Antibody substitutions against flagellar biosynthesis protein FliS

The target is FliS from Hyphomicrobiales: MYPRVANAAYRQANAAVAPTVALVRVYDELIVAMTQAVRAMEEGKHETCFARIQRVTTILRGLDCALDFERGGDIAERLHKVYNSYILQLHISYTRPDRVARYRRLMDGLRSLREAWVQVALEMRGG

The starting antibody Fv, numbered sequentially along its heavy (H:) and light (L:) chains: VH: QVQLVETGGGLVQPGGSLRLSCEASEITLKNKIMTWVRQAPGKGLEWVSLIINPGLFSLSDSLKGRFTVSRDNSKNTMNLEMNSLRAGDTAVYYCARRIWEDEVLDEVWGQGTTVTVSS VL: AIQLTQSPSSLSASVGDRVTITCQATHDIKKNLNWYQQKPGKAPKLLIYDASTLQTGVPSRFSGSGFGTTFTFTISSLQPEDIATYFCHQRPGFTRIFGPGTKVEIK

Here is the predicted structure of the unmutated complex.
Amino acid sequence: MYPRVANAAYRQANAAVAPTVALVRVYDELIVAMTQAVRAMEEGKHETCFARIQRVTTILRGLDCALDFERGGDIAERLHKVYNSYILQLHISYTRPDRVARYRRLMDGLRSLREAWVQVALEMRGG
Amino acid sequence: QVQLVETGGGLVQPGGSLRLSCEASEITLKNKIMTWVRQAPGKGLEWVSLIINPGLFSLSDSLKGRFTVSRDNSKNTMNLEMNSLRAGDTAVYYCARRIWEDEVLDEVWGQGTTVTVSS
Amino acid sequence: AIQLTQSPSSLSASVGDRVTITCQATHDIKKNLNWYQQKPGKAPKLLIYDASTLQTGVPSRFSGSGFGTTFTFTISSLQPEDIATYFCHQRPGFTRIFGPGTKVEIK
């Protein structure tokens, strides 16, 4: 349905074929799922919260698996670390008394990446 | 209105280290794509690095392992950490920010900071 | 990897002359080429992006054209304040690839 975690940054340095617009839309879904997880967390809806966190983790693993290390070089290697760090921090943060605040900071990080990908999409536009 | 200011340049011996900083006025550097570019005396411009987001950066192949780039959002700075410096690293180092507002490109450069590697 | 070359490497012209600089890319970069001006002792300044789009505040005597692998930068009537080195720069990707520069002087 939606493209597999696609990949302008995954082909980013020199490739013009993959649309970064698709990547931005995947990040929108991440942010929606994170928002839903935080809301469920605040409302004490444990089953909903776990389902939304699982959704986030599934998307992050998909992004990680779609990385093109040959074309992406340094960026792909660092994205791998970023995605795995996020997955780890989601699990660690859930066990903390301040988990809502920690999840909001993680969500802010995803918004930052989304904004960066918008800039990459604009940079790659044309031709 | 928006200005970038590089600091941290100076004279250093071969093998030494320096940390350059790029500070922005009138705008936050958070979520902005930033670059370092250098220019050796009498030479052209050479790309050094870019940072897309904290933890997400790339360096020129020849500088990997010696240089790293980071962002400190609390100080609104981008930093270039330079280690194992060589005479060939002598240059003016510029930071720059590029942002698209729809179809209009906005790009800002600092005035540069000079690094001299000499024994 | 994409590389850029410029010609000429330097030129000398009179005030009022038309000046033309060429940039060549090793691969098709479509219109993804920018032009910069760098005056002595100053940081580079963006003049033209996407081959032909004039940056806000840049005088209309500056223009650019091209597509694919060959790009042209023109100053229609050279002024004394245009003494500078001009660089082409390939836009796509995370890295910035610059041409070697063309030094423009007044006779």

All structures and changes in binding described here are computational predictions rather than measurements.

What does H:W100Y + L:R91L do to the starting design? The candidate is a much poorer predicted binder. In the template, the best design so far, H:W100 hydrogen bonds to target residues Q119 and E123 and rests against L122, while L:R91 bonds to the backbone of L122, E123 and R125. The candidate cannot be placed reliably, and the loss cannot be assigned to either substitution.

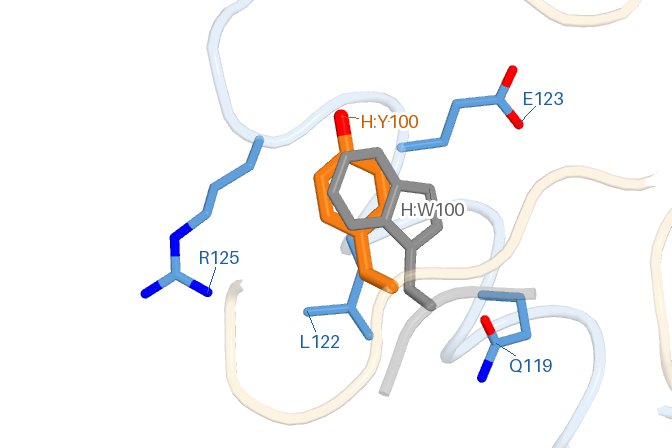
H:W100Y near target Q119, L122, E123 and R125, with the old side chain gray, the new one orange and the target blue. Here and below, any dashes link polar atoms that lie close in one sampled model; the text goes by what most predictions agree on, which may be fewer bonds.

How does L:F94M fare? It is a poorer predicted binder. L:F94 in CDR-L3 lies against the target's I75 and V120, and a flexible methionine may cover these hydrophobic residues less well than a ring. With its placement uncertain, that remains an inference.

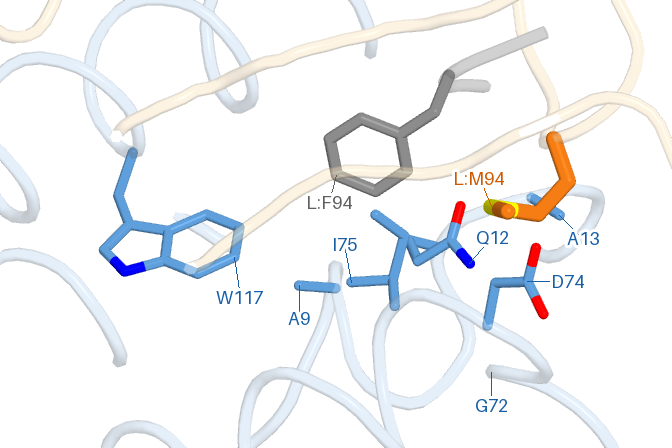
L:F94M laid onto the template's pose, with target residues including D74, I75 and W117.

What about H:I99D, in CDR-H3? This is a better predicted binder and becomes the template. Both isoleucine and aspartate only graze the target's Q119, so direct contact does not explain the gain. H:E103 acquires a salt bridge to R125, while H:S58, H:L59 and H:K64 lose contacts around D74 and I75. The effect may be indirect, through the loop's shape or charge.

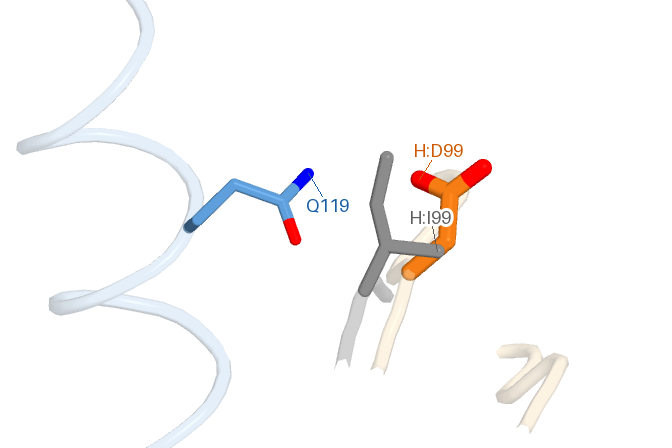
H:I99D beside target Q119.

What follows from H:N53R? The result is a much poorer predicted binder, with no dependable placement. H:N53 in CDR-H2 sits against the target's L113, where a long, charged arginine may be hard to accommodate.

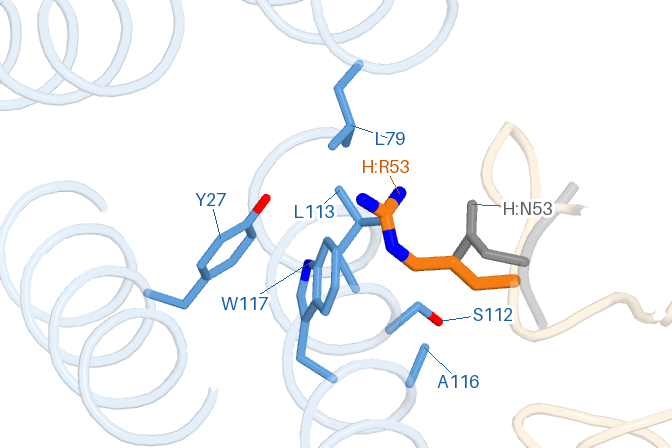
H:N53R laid onto the template's pose, with target residues including S112, L113 and A116.

What happens with H:F57M, also in CDR-H2? A better predicted binder results, and the substitution is carried forward. Methionine lies against the target's R78, as phenylalanine did. The antibody repositions, adding a hydrogen bond from H:N31 to the S112 backbone and bringing H:I33 against Y10 and H:L50 against A9. A more pliable side chain may permit this adjustment.

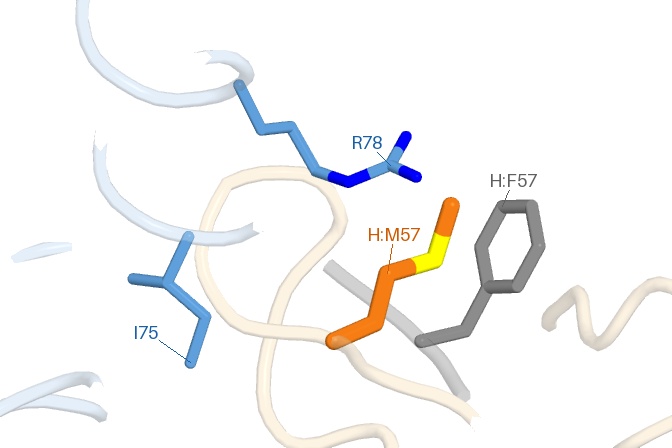
H:F57M with target I75 and R78.

How does H:W100Y + L:N32L compare? It is a poorer predicted binder. Tyrosine keeps the hydrogen bonds to the target's Q119 and E123 but lacks tryptophan's contact with R125. In CDR-L1, leucine trades a hydrogen bond to the G126 backbone for contact with M124. The binding position also moves, losing contacts at A9 and Y10, and either substitution could be responsible.

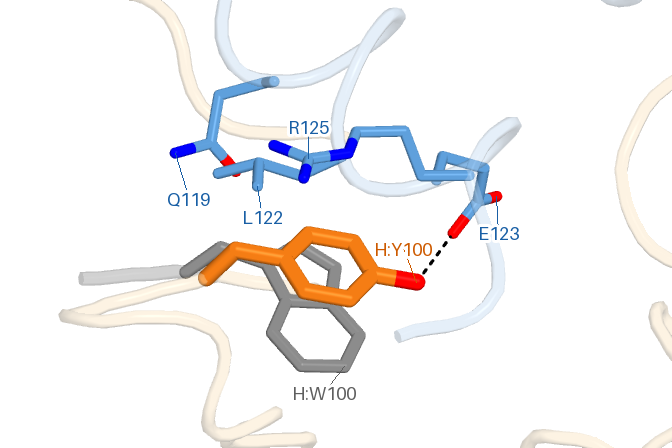
H:W100Y with target Q119, L122, E123 and R125.

And L:F94W + L:R96M, both in CDR-L3? Predicted binding is about unchanged, so the template stays. L:F94 touches the target's Y10 in this template, whereas tryptophan meets V5, E123 and M124 in an altered orientation. L:R96 only brushes R4 and A6, and methionine finds no lasting partner. The new contacts may simply offset those lost at A9 and Y10.

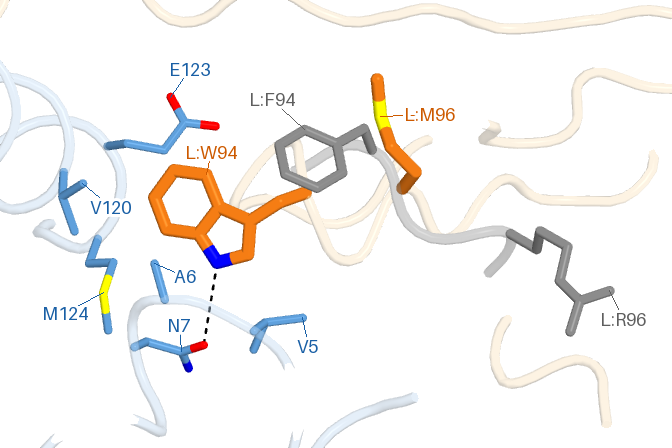
L:F94W + L:R96M, with the old binder laid onto the new pose, near target residues including V5, E123 and M124.

What does H:N53S do? It makes a poorer predicted binder. In this template the asparagine hydrogen bonds to the target's S112 and fits against L113 and A116. The shorter serine loses that bond and scarcely reaches the other two residues. Together with the arginine result, this suggests a site suited to a polar side chain of intermediate length.

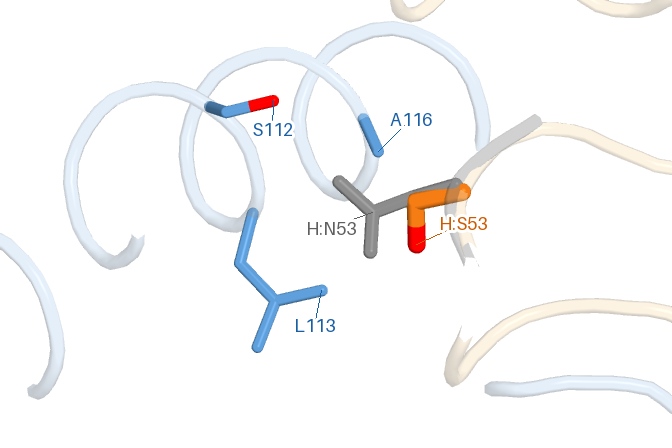
H:N53S with target S112, L113 and A116.

Where does H:I33L + L:F94Y lead? This candidate is a much poorer predicted binder. In CDR-H1, isoleucine's contacts with the target's Y10 and Q119 give way to leucine's with E123. Tyrosine at L:94 leaves Y10 and only skims M1 and R4. The antibody settles differently, gaining contacts at Y2 and losing those at A9. Both substitutions look conservative, yet together they rearrange the interface.

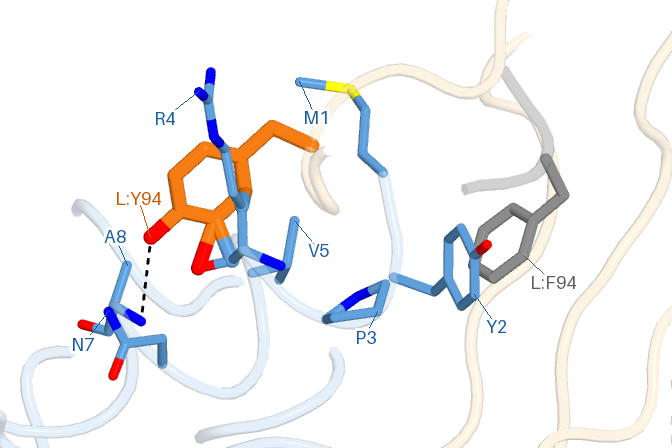
L:F94Y, with the old binder laid onto the new pose, near target residues including M1, Y2 and R4.

What comes of L:R91Y + L:P92D? The candidate is an equally good predicted binder, more or less, and is not adopted. Tyrosine stays against the target's E123 without arginine's hydrogen bonds to the E123 and R125 backbone, but it also removes a positive charge close to R125. Aspartate gives up proline's contacts with E123 and M124. Elsewhere H:L56 meets L79 and L:F94 meets I75, so gains and losses may cancel.

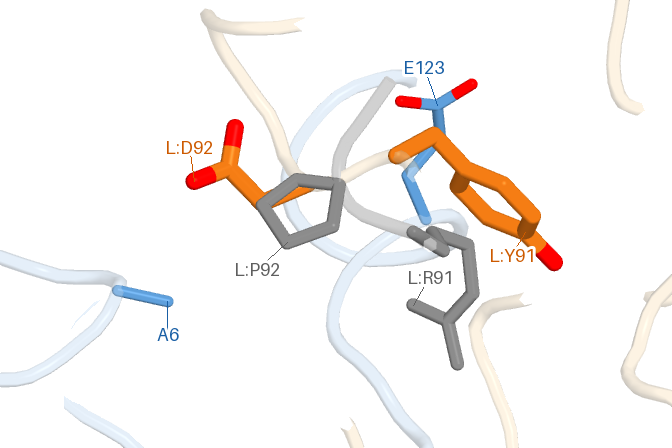
L:R91Y + L:P92D, with the old binder laid onto the new pose, near target A6 and E123.

What is the effect of L:N32T? Predicted binding hardly changes, and the template is kept. Threonine loses the hydrogen bond to the target's G126 backbone and sits loosely by R125 to G127. The heavy chain's contacts at A9 and Y10 disappear too, suggesting that neither they nor that bond are essential.

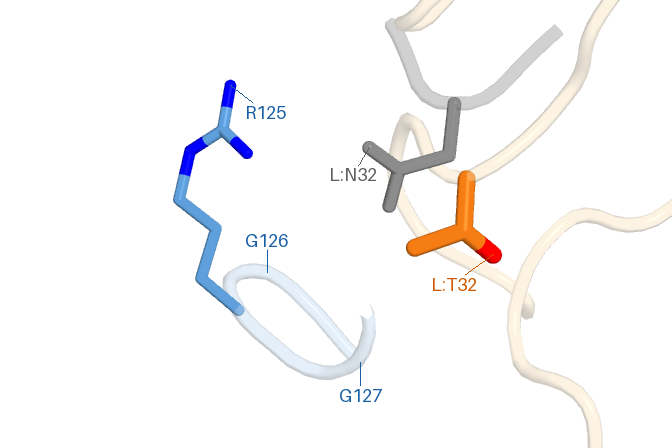
L:N32T with target R125, G126 and G127.

How about H:N31L, in CDR-H1? It gives a much poorer predicted binder that cannot be placed with confidence. H:N31 hydrogen bonds to the target's S112 and E115 and lies against A116. Leucine is similar in size but its side chain cannot make these bonds, which probably accounts for the loss.

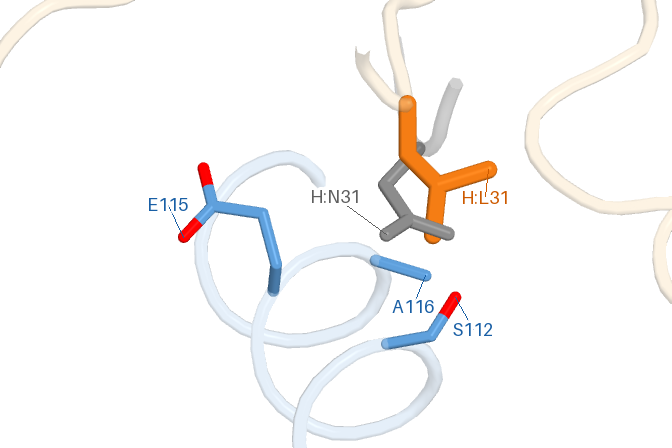
H:N31L with target S112, E115 and A116.

What does H:G55V + L:P92R bring? The pair yields a better predicted binder, which becomes the template. Glycine in CDR-H2 hardly meets the target, whereas valine nestles against R78 and L79 and bonds to R78 through its backbone. Arginine at L:92 abandons proline's contacts and merely grazes G127. As the antibody moves away from A9 and Y10, L:R91 forms a salt bridge with E123 and L:F94 returns to I75 and V120. Valine filling a gap is a plausible cause, but neither substitution is tested alone.

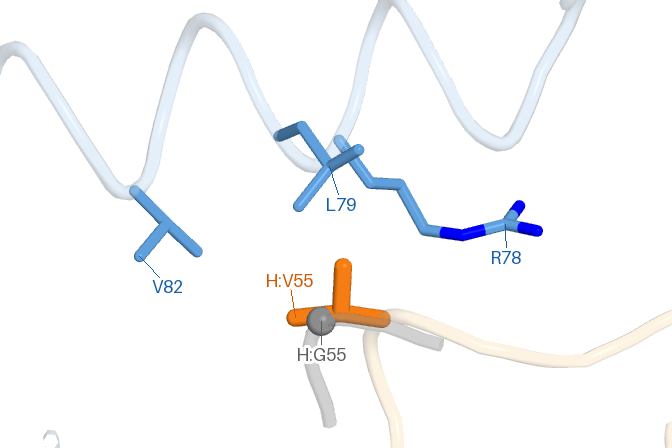
H:G55V with target R78, L79 and V82.

What if CDR-H3 takes H:D99Y + H:W100D? The outcome is a much poorer predicted binder. H:D99 has little direct contact, but H:W100 spans the target's Q119, L122, E123 and R125. Neither replacement holds a consistent contact, and H:E103 and L:D50 lose interactions with R125. Exchanging a broad ring for a small acid near E123 is a likely cause, though losing H:D99 may contribute.

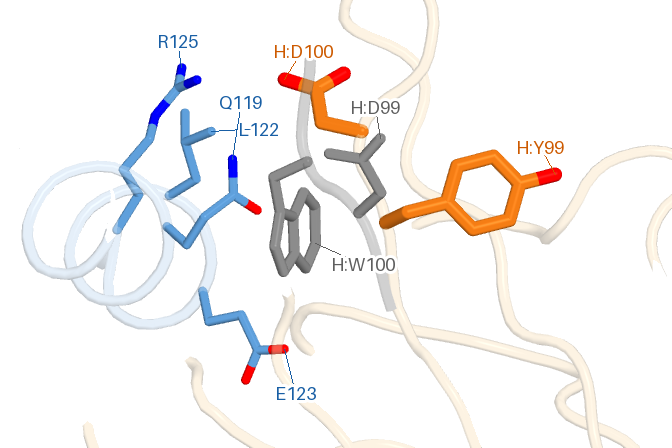
H:D99Y + H:W100D with target Q119, L122, E123 and R125.

How does H:I52L + L:R91L perform? It is a better predicted binder and is adopted. Leucine at H:52 keeps the contact with the target's A116 and extends to V120. Leucine at L:91 stays against E123, giving up arginine's salt bridge and hydrogen bond but removing its positive charge near R125. Better hydrophobic fit and reduced repulsion could both contribute. L:R91L also appears in the first candidate, which points toward H:W100Y as the difficulty there, although the templates differ.

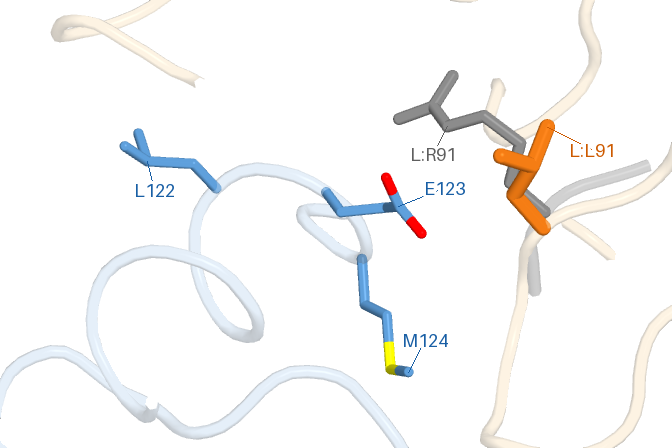
L:R91L with target L122, E123 and M124.

Which design is best overall? It carries H:I52L + H:G55V + H:F57M + H:I99D + L:R91L + L:P92R and is a much better predicted binder than the start, with a confidently modelled interface.

Its sequence is: VH: QVQLVETGGGLVQPGGSLRLSCEASEITLKNKIMTWVRQAPGKGLEWVSLILNPVLMSLSDSLKGRFTVSRDNSKNTMNLEMNSLRAGDTAVYYCARRDWEDEVLDEVWGQGTTVTVSS VL: AIQLTQSPSSLSASVGDRVTITCQATHDIKKNLNWYQQKPGKAPKLLIYDASTLQTGVPSRFSGSGFGTTFTFTISSLQPEDIATYFCHQLRGFTRIFGPGTKVEIK

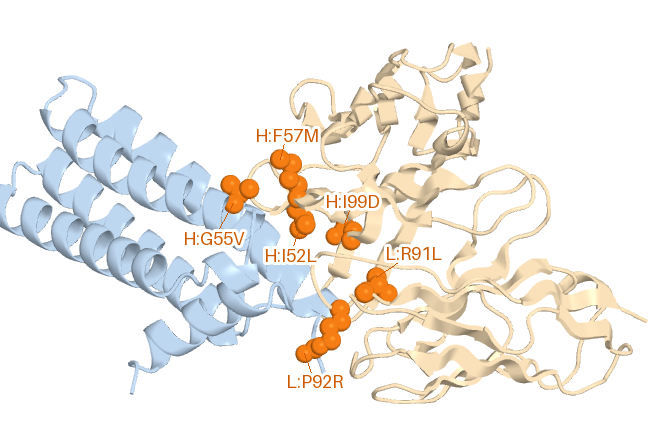
The final complex, with the target pale blue, the binder pale orange and side chains that differ from the start as orange spheres.

What does this target want from a binder? The predictions favor hydrophobic side chains over its helices: H:L52 at A116 and V120, H:V55 at R78, L79, V82 and L113, H:L56 at A116 and W117, H:M57 at R78, and aromatic L:F94 at I75, V120 and M124. They favor asparagine at H:31 for hydrogen bonding to S112, and asparagine over serine or arginine at H:53, although that residue has no clear contact in the final model.

Toward the target's C-terminus, the models favor the broad ring of H:W100 across Q119, L122, E123 and R125, with complementary charges around it: H:R98 and L:R96 for E123, and H:E103 and L:D50 for R125. Aspartate is preferred to isoleucine at H:99 despite little contact, and L:91 need not be charged. The predictions argue against removing the polar group at H:31, shrinking H:W100 (tested only in pairs), or putting methionine at L:94, and they give little reason to pursue contacts with A9 and Y10.